# Swapping residues in a nanobody against a DUF1330 protein

The target was a DUF1330 domain-containing protein from Actinomycetes.

Target sequence: MSAYVISEVRIRDESLAGQYMKLAAASIEKHGGRYVVRGAEPVVAEGDWDDDRRVVVVEFPDMKHLEDWYASSDYVEALKLRKDAVDRRLLFVHGVAPSNSER

Starting nanobody, numbered sequentially along the chain: QVQLVESGGGLVQPGGSLRLSCAASGFDFEFFNMYWVRQPPGKGLEWVSGIEAFSGRTIYADSVEGRFTIIRDNDKKMVYLQMTSLKTEDTAVYYCAKGRIGGRRGEIDYEGQGTQVTVSS

The predicted pose of the binder on its target:
Amino acid sequence: MSAYVISEVRIRDESLAGQYMKLAAASIEKHGGRYVVRGAEPVVAEGDWDDDRRVVVVEFPDMKHLEDWYASSDYVEALKLRKDAVDRRLLFVHGVAPSNSER
Amino acid sequence: QVQLVESGGGLVQPGGSLRLSCAASGFDFEFFNMYWVRQPPGKGLEWVSGIEAFSGRTIYADSVEGRFTIIRDNDKKMVYLQMTSLKTEDTAVYYCAKGRIGGRRGEIDYEGQGTQVTVSS
Repeated sequence: MSAYVISEVRIRDESLAGQYMKLAAASIEKHGGRYVVRGAEPVVAEGDWDDDRRVVVVEFPDMKHLEDWYASSDYVEALKLRKDAVDRRLLFVHGVAPSNSER
Repeated sequence: QVQLVESGGGLVQPGGSLRLSCAASGFDFEFFNMYWVRQPPGKGLEWVSGIEAFSGRTIYADSVEGRFTIIRDNDKKMVYLQMTSLKTEDTAVYYCAKGRIGGRRGEIDYEGQGTQVTVSS
């Protein structure tokens, strides 16, 4: 059952953001993650949205892989840059299970 | 040390074709939206085309849509502009440009030196 990292991100520092993005992407690939949305500027259909925020969605094979990635030394290295590089709201969610998609 | 080096301009007859090239260096090319802008004789800069990082979504000015194609090659760090059905109104200096990480669509950070395209019979 797939699990998803959803990030709503605003750039603080462009240079640090570039460095963070490189390390983050490498850690995600190493731990079985796949970018589904990578920094897209959303089309706001309803509600309020800050103009400078972007959306990142990463799919992992399951929540275990996702949590192992988040706790990994590879990603912790990226996190050293993250707080100065970007502001974000970060969510981990389960995908829809095939047996639960019935009915 | 951002560098964008355009090439491929020249003299062409109306209805002809040209392919412009832009070699990029000094930045992590794959993370940036890339653009072409142009400056017709005696006029200001006008936006021509863009291609987004990652998604590869392309956008064109109405005046060139259907005639021009923007292409990026992340491995070679190149941007191209394939121009067809050229008109005398397309005569301009063409500039390759890069955006900022997290910048708005169409926002330009840096422009190259430009390459001259002249469409004349």

All structures and outcomes here were computed, and none was measured.

Trial 1. G102D was predicted to be deleterious relative to the starting design. The binder's Gly102 had made a backbone hydrogen bond to the target's Arg54, but with aspartate there, the nanobody could not be placed reliably. An acid near an arginine looks attractive, though the target's hydrophobic Ile11 also lay nearby and may have made this a poor spot for a charge.

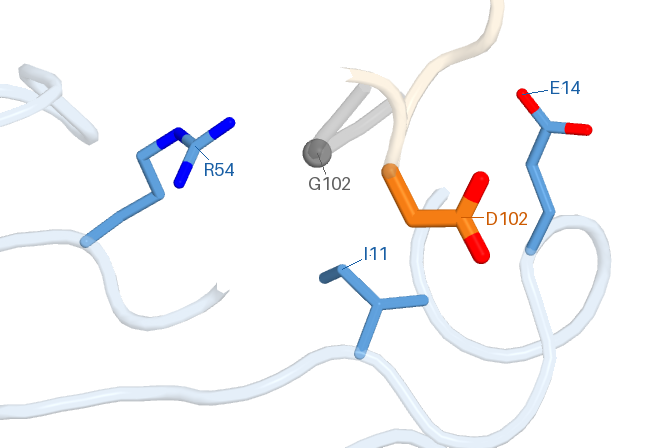
G102D overlaid on the earlier design's pose, with the old residue in gray, the new one in orange and the target's Ile11, Glu14 and Arg54 in blue. Throughout, dashed lines are the polar contacts of just the one model drawn; the text goes by what most predictions agree on, which may be fewer bonds.

Trial 2. For R104Y, the predicted effect was deleterious. The binder's Arg104 had formed a salt bridge with the target's Asp51, which an uncharged tyrosine cannot replace. That loss may be why the variant had no convincing binding mode.

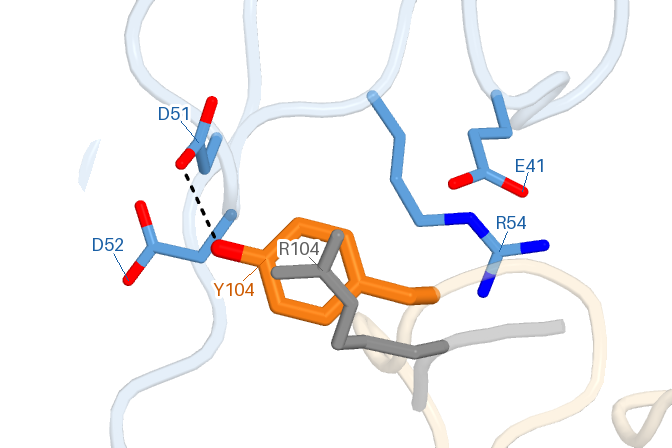
R104Y beside the target's Glu41, Asp51, Asp52 and Arg54.

Trial 3. F54E was predicted to be strongly deleterious. The binder's Phe54 had rested against the target's Met21 and Arg38, and the glutamate version found no clear fit. This patch seemed to prefer a broad nonpolar ring to a possible charge partner for the arginine.

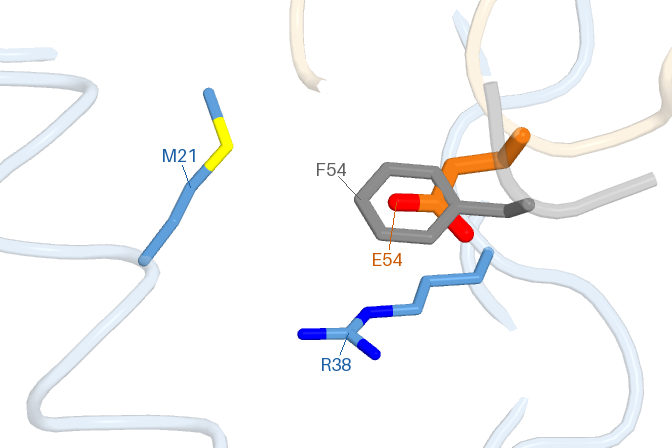
F54E with the target's Met21 and Arg38.

Trial 4. The swap R105K came out as deleterious in the prediction. The binder's Arg105 had made a salt bridge to the target's Glu41. Lysine kept the charge, yet the docking became uncertain, perhaps because its shorter reach and single amine could not reproduce that pairing.

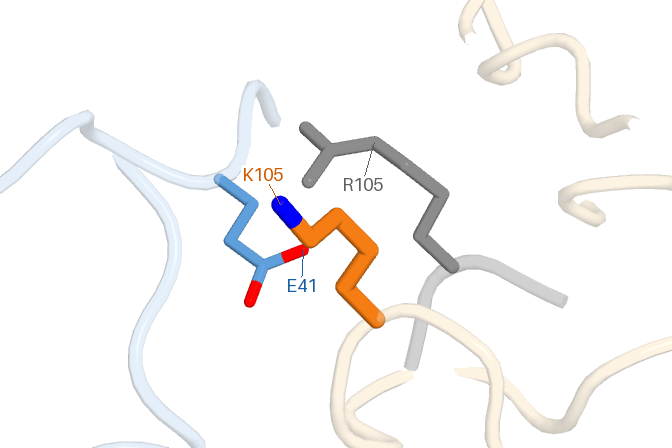
R105K next to the target's Glu41.

Trial 5. R100K was predicted to be deleterious. The binder's Arg100 had lain against the target's Glu14, and with lysine no dependable arrangement emerged. A positive charge alone was apparently not enough in this design.

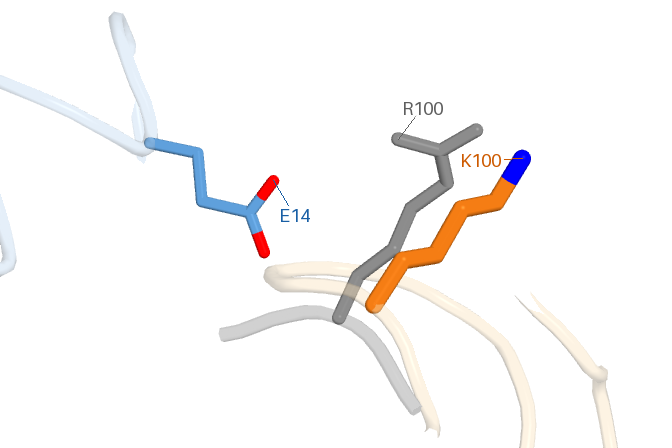
R100K superimposed on the earlier design's pose, near the target's Glu14.

Trial 6. With D28N, the prediction was strongly deleterious. The binder's Asp28 had both touched the target's Lys22 and formed a salt bridge with it, while the variant had no well-defined position on the target. Asparagine is nearly the same shape but uncharged, which suggested that the charge pair was an anchor.

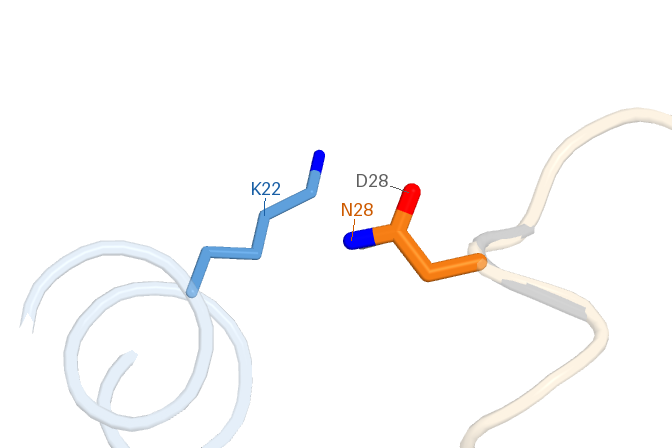
D28N laid over the earlier design's pose, with the target's Lys22.

Trial 7. R100S had a deleterious predicted effect. Serine is much shorter than the binder arginine that had leaned on the target's Glu14. It probably could not maintain that contact, although the modelled complex was too uncertain to show this.

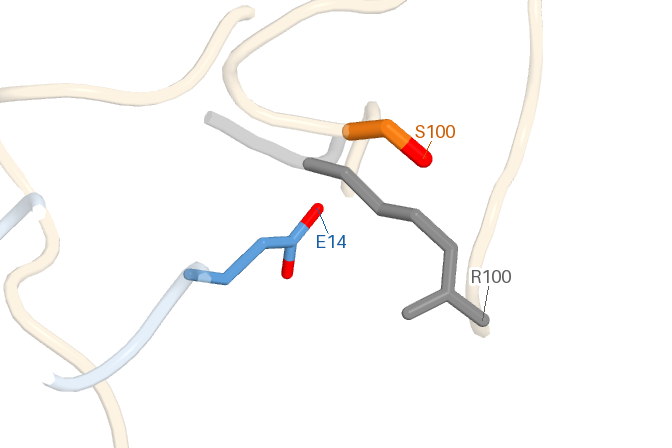
R100S and the target's Glu14.

Trial 8. G103R was predicted to be strongly deleterious. The backbone of the binder's Gly103 had hydrogen-bonded to the target's Arg54, and the variant did not settle into a credible complex. The new arginine might have crowded the loop, restricted its shape or repelled Arg54.

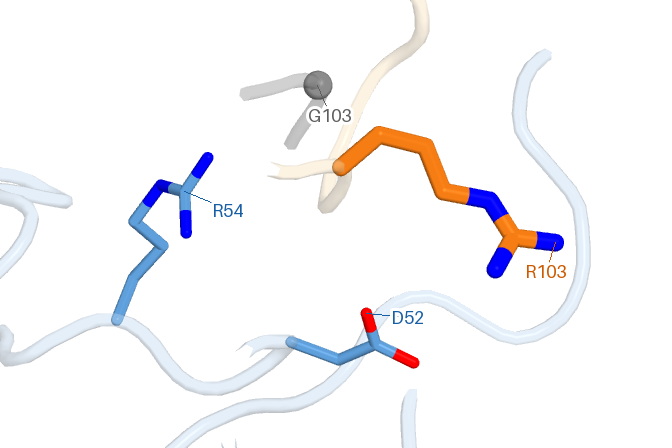
G103R near the target's Asp52 and Arg54.

Trial 9. The prediction for G103L was strongly deleterious as well. Replacing the glycine that bonded to the target's Arg54 again left the nanobody's placement in doubt. Since leucine is uncharged, repulsion could not explain both results, and a need for glycine's small size or backbone freedom seemed more likely.

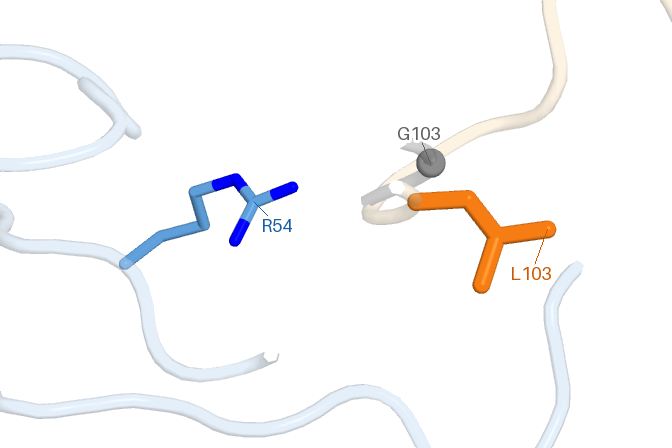
G103L overlaid on the earlier design's pose, beside the target's Arg54.

Trial 10. I101V was predicted to be strongly deleterious. The binder's Ile101 had nestled among the target's Ile11, Glu14 and Met21, with a backbone hydrogen bond to Glu14. Valine is only one carbon smaller, yet it gave no trustworthy complex, hinting that this partly hydrophobic site needed to be filled closely.

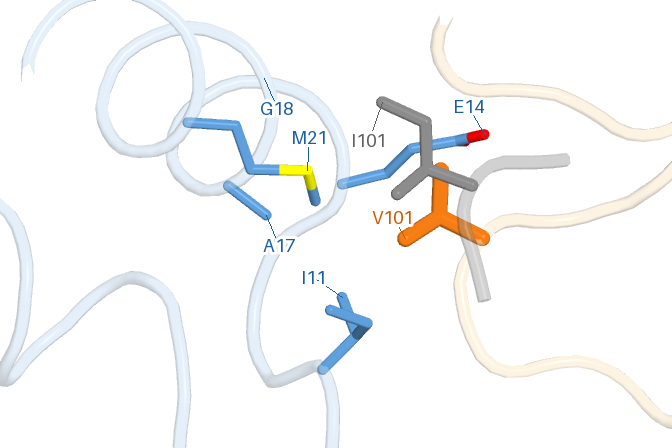
I101V among the target's Ile11, Glu14, Ala17, Gly18 and Met21.

Trial 11. R105F was predicted to be beneficial, and it replaced the starting design as the current lead. The salt bridge from the binder's Arg105 to the target's Glu41 gave way to a backbone hydrogen bond from Phe105 to the same residue. The binder's Glu52 also came against the target's Ala40 and hydrogen-bonded to the backbone of Glu41, although this put two acids close together. Elsewhere, the binder's Phe54 lost touch with the target's Met21, and Ile101 lost its packing and hydrogen bond with the target's Glu14. The gain may have come from this reseating of the interface more than from the new ring's own contacts.

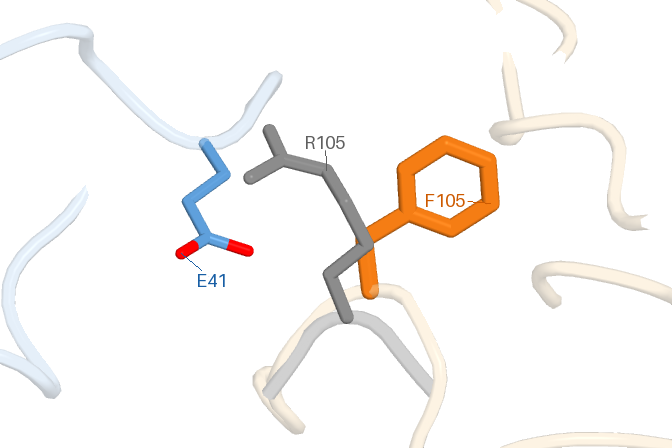
R105F with the target's Glu41.

Trial 12. Made on the current lead, R100G was predicted to be strongly deleterious. By now, the binder's Arg100 had a salt bridge with the target's Glu14 as well as lying against it. Glycine offers no side chain for either role and may also have loosened the loop, and the variant's binding mode was unresolved.

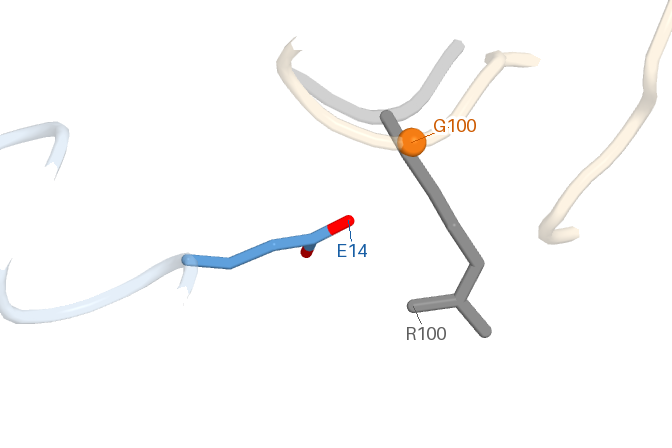
R100G beside the target's Glu14.

Trial 13. R100K, this time with Phe105 in place, was predicted to be neutral and was not carried forward. The binder's Lys100 still touched the target's Glu14, without the salt bridge. The binder's Ile101 regained its packing and backbone hydrogen bond with Glu14, its Arg104 formed a salt bridge with the target's Glu41, and its Glu52 no longer held a like charge near Glu41. These shifts may have offset the loss. The same swap had been deleterious in trial 5, so its predicted effect depended on the surrounding sequence.

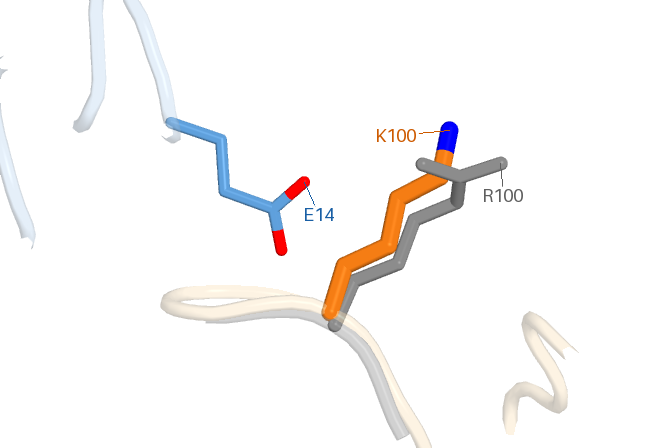
R100K next to the target's Glu14.

Trial 14. G102F was predicted to be strongly beneficial, and it joined R105F in the current lead. The binder's Gly102 had by then only grazed the target's Ile11 and Arg54. Phe102 pressed against the target's Val9, Ile11, Met21, Gly39 and Arg54, and made a backbone hydrogen bond to Arg54. The ring appeared to fill a largely hydrophobic hollow between helix and strands that glycine had left empty. The binder's Phe31 also gained contact with the target's Gly18, and Ile101 recovered its packing and hydrogen bond with the target's Glu14, while Arg100 lost its salt bridge there.

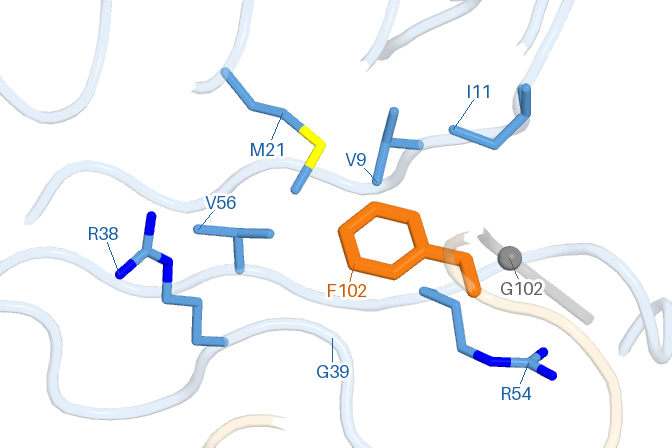
G102F with the target's Val9, Ile11, Met21, Arg38, Gly39, Arg54 and Val56.

Trial 15. For E107D, the prediction was neutral, and the current lead stayed as it was. Neither glutamate nor aspartate at binder position 107 made lasting contact with the target, so shortening the side chain probably had little to disturb.

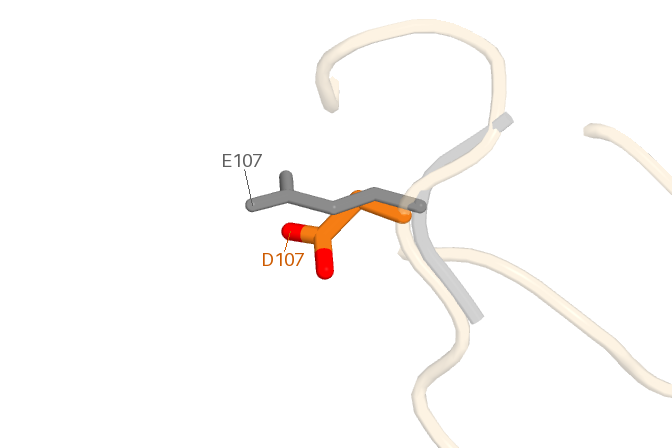
E107D, with no target residue near enough to be drawn.

Trial 16. R57G was predicted to be deleterious. The binder's Arg57 had only brushed the target's Glu41, and glycine made no consistent contact, while the binder's Phe54 regained contact with the target's Met21. These small changes did not explain the result.

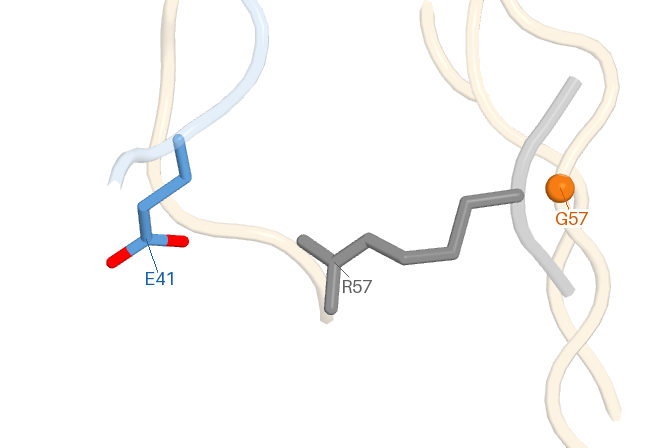
R57G and the target's Glu41.

Trial 17. The predicted effect of E52D was deleterious. The binder's Glu52 had sat against the target's Ala40 and hydrogen-bonded to the backbone of Glu41, whereas Asp52 scarcely reached Ala40. Aspartate was probably too short, and the lost contacts seemed to outweigh any relief from separating the two acids.

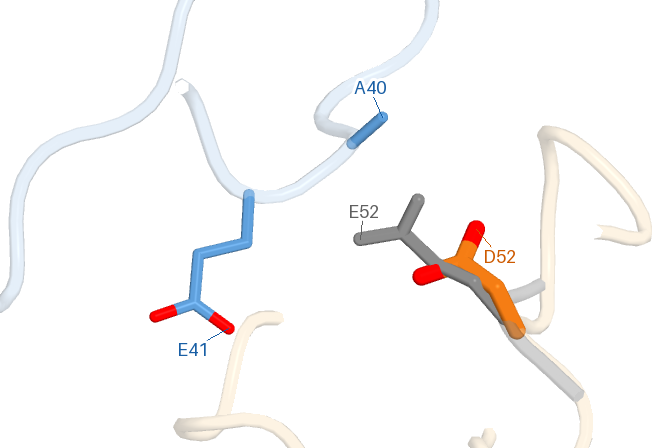
E52D near the target's Ala40 and Glu41.

Trial 18. D28Q was predicted to be strongly deleterious. The binder's Gln28 touched the target's Gly18 but had neither the packing nor the salt bridge that Asp28 had made with Lys22. Two uncharged amides of different lengths had now fared poorly here, strengthening the case that the negative charge mattered.

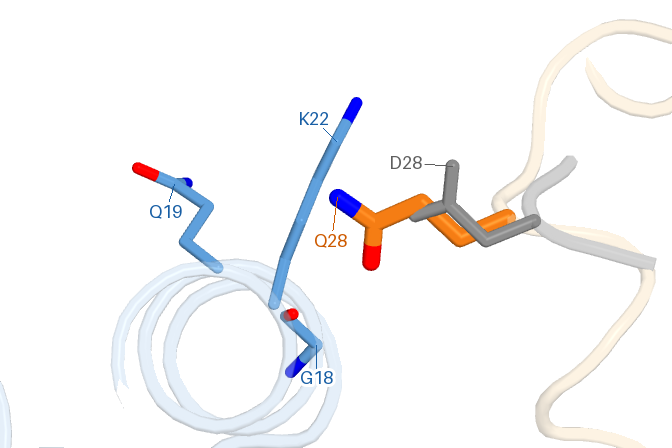
D28Q with the target's Gly18, Gln19 and Lys22.

Trial 19. I101F came out as strongly deleterious in the prediction. The binder's Phe101 still met the target's Ile11 and Glu14, but it traded Met21 for Ala17 and lost the backbone hydrogen bond to Glu14. Its binder neighbors were affected too: Arg100 came away from Glu14, and Phe102 from the target's Val9 and Gly39. The bulkier ring probably pushed the loop out of its seat. Together with the valine result, this suggested a narrow tolerance for size and shape.

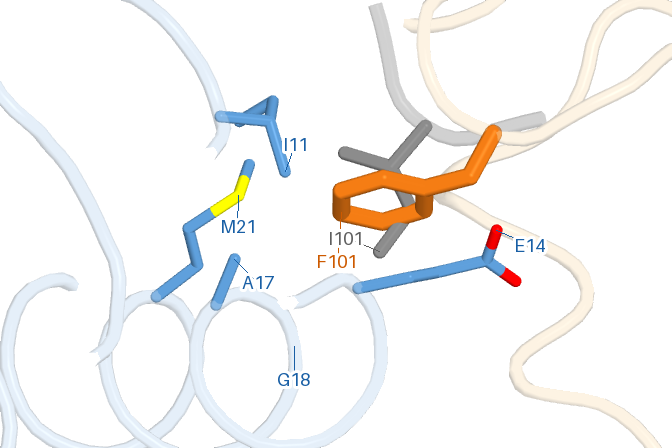
I101F among the target's Ile11, Glu14, Ala17, Gly18 and Met21.

The best design overall was G102F+R105F. Together, the two swaps were predicted to be strongly beneficial relative to the start, and the interface was modelled with moderate confidence.

Final sequence: QVQLVESGGGLVQPGGSLRLSCAASGFDFEFFNMYWVRQPPGKGLEWVSGIEAFSGRTIYADSVEGRFTIIRDNDKKMVYLQMTSLKTEDTAVYYCAKGRIFGRFGEIDYEGQGTQVTVSS

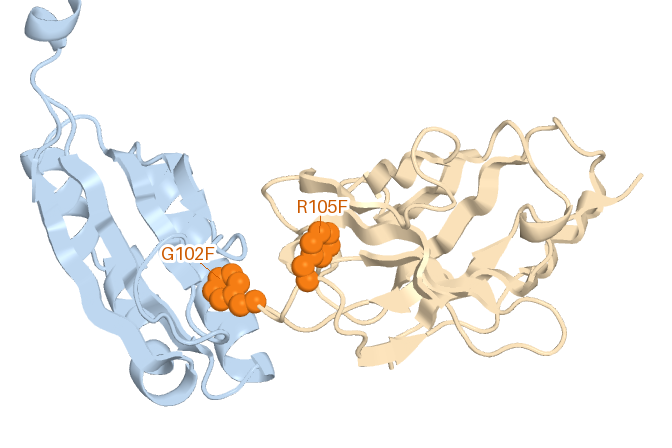
The whole final complex, with the target in pale blue, the binder in pale orange and the G102F+R105F side chains as orange spheres.

Against this target, the predictions favored a closely fitted loop at binder positions 100 to 103. That meant a long, positive side chain at 100, most reliably arginine, against the target's Glu14, and isoleucine at 101 against Ile11, Glu14 and Met21. It also meant phenylalanine at 102, the largest single gain, reaching the target's Val9, Ile11 and Met21, and glycine at 103 with its backbone bonded to Arg54.

Around that loop, the predictions favored aspartate at binder position 28 to pair with the target's Lys22, and phenylalanine over an acid at 54, against Arg38. Near the target's Ala40 and Glu41, they preferred the reach of glutamate at 52 and phenylalanine over either arginine or lysine at 105. They argued against removing the charge at 28, shrinking or enlarging 101, putting an acid at 102 or adding bulk at 103. They also disfavored cutting the binder's Arg57 or Arg100 down to a small residue and, at least in the starting design, replacing Arg104 with tyrosine.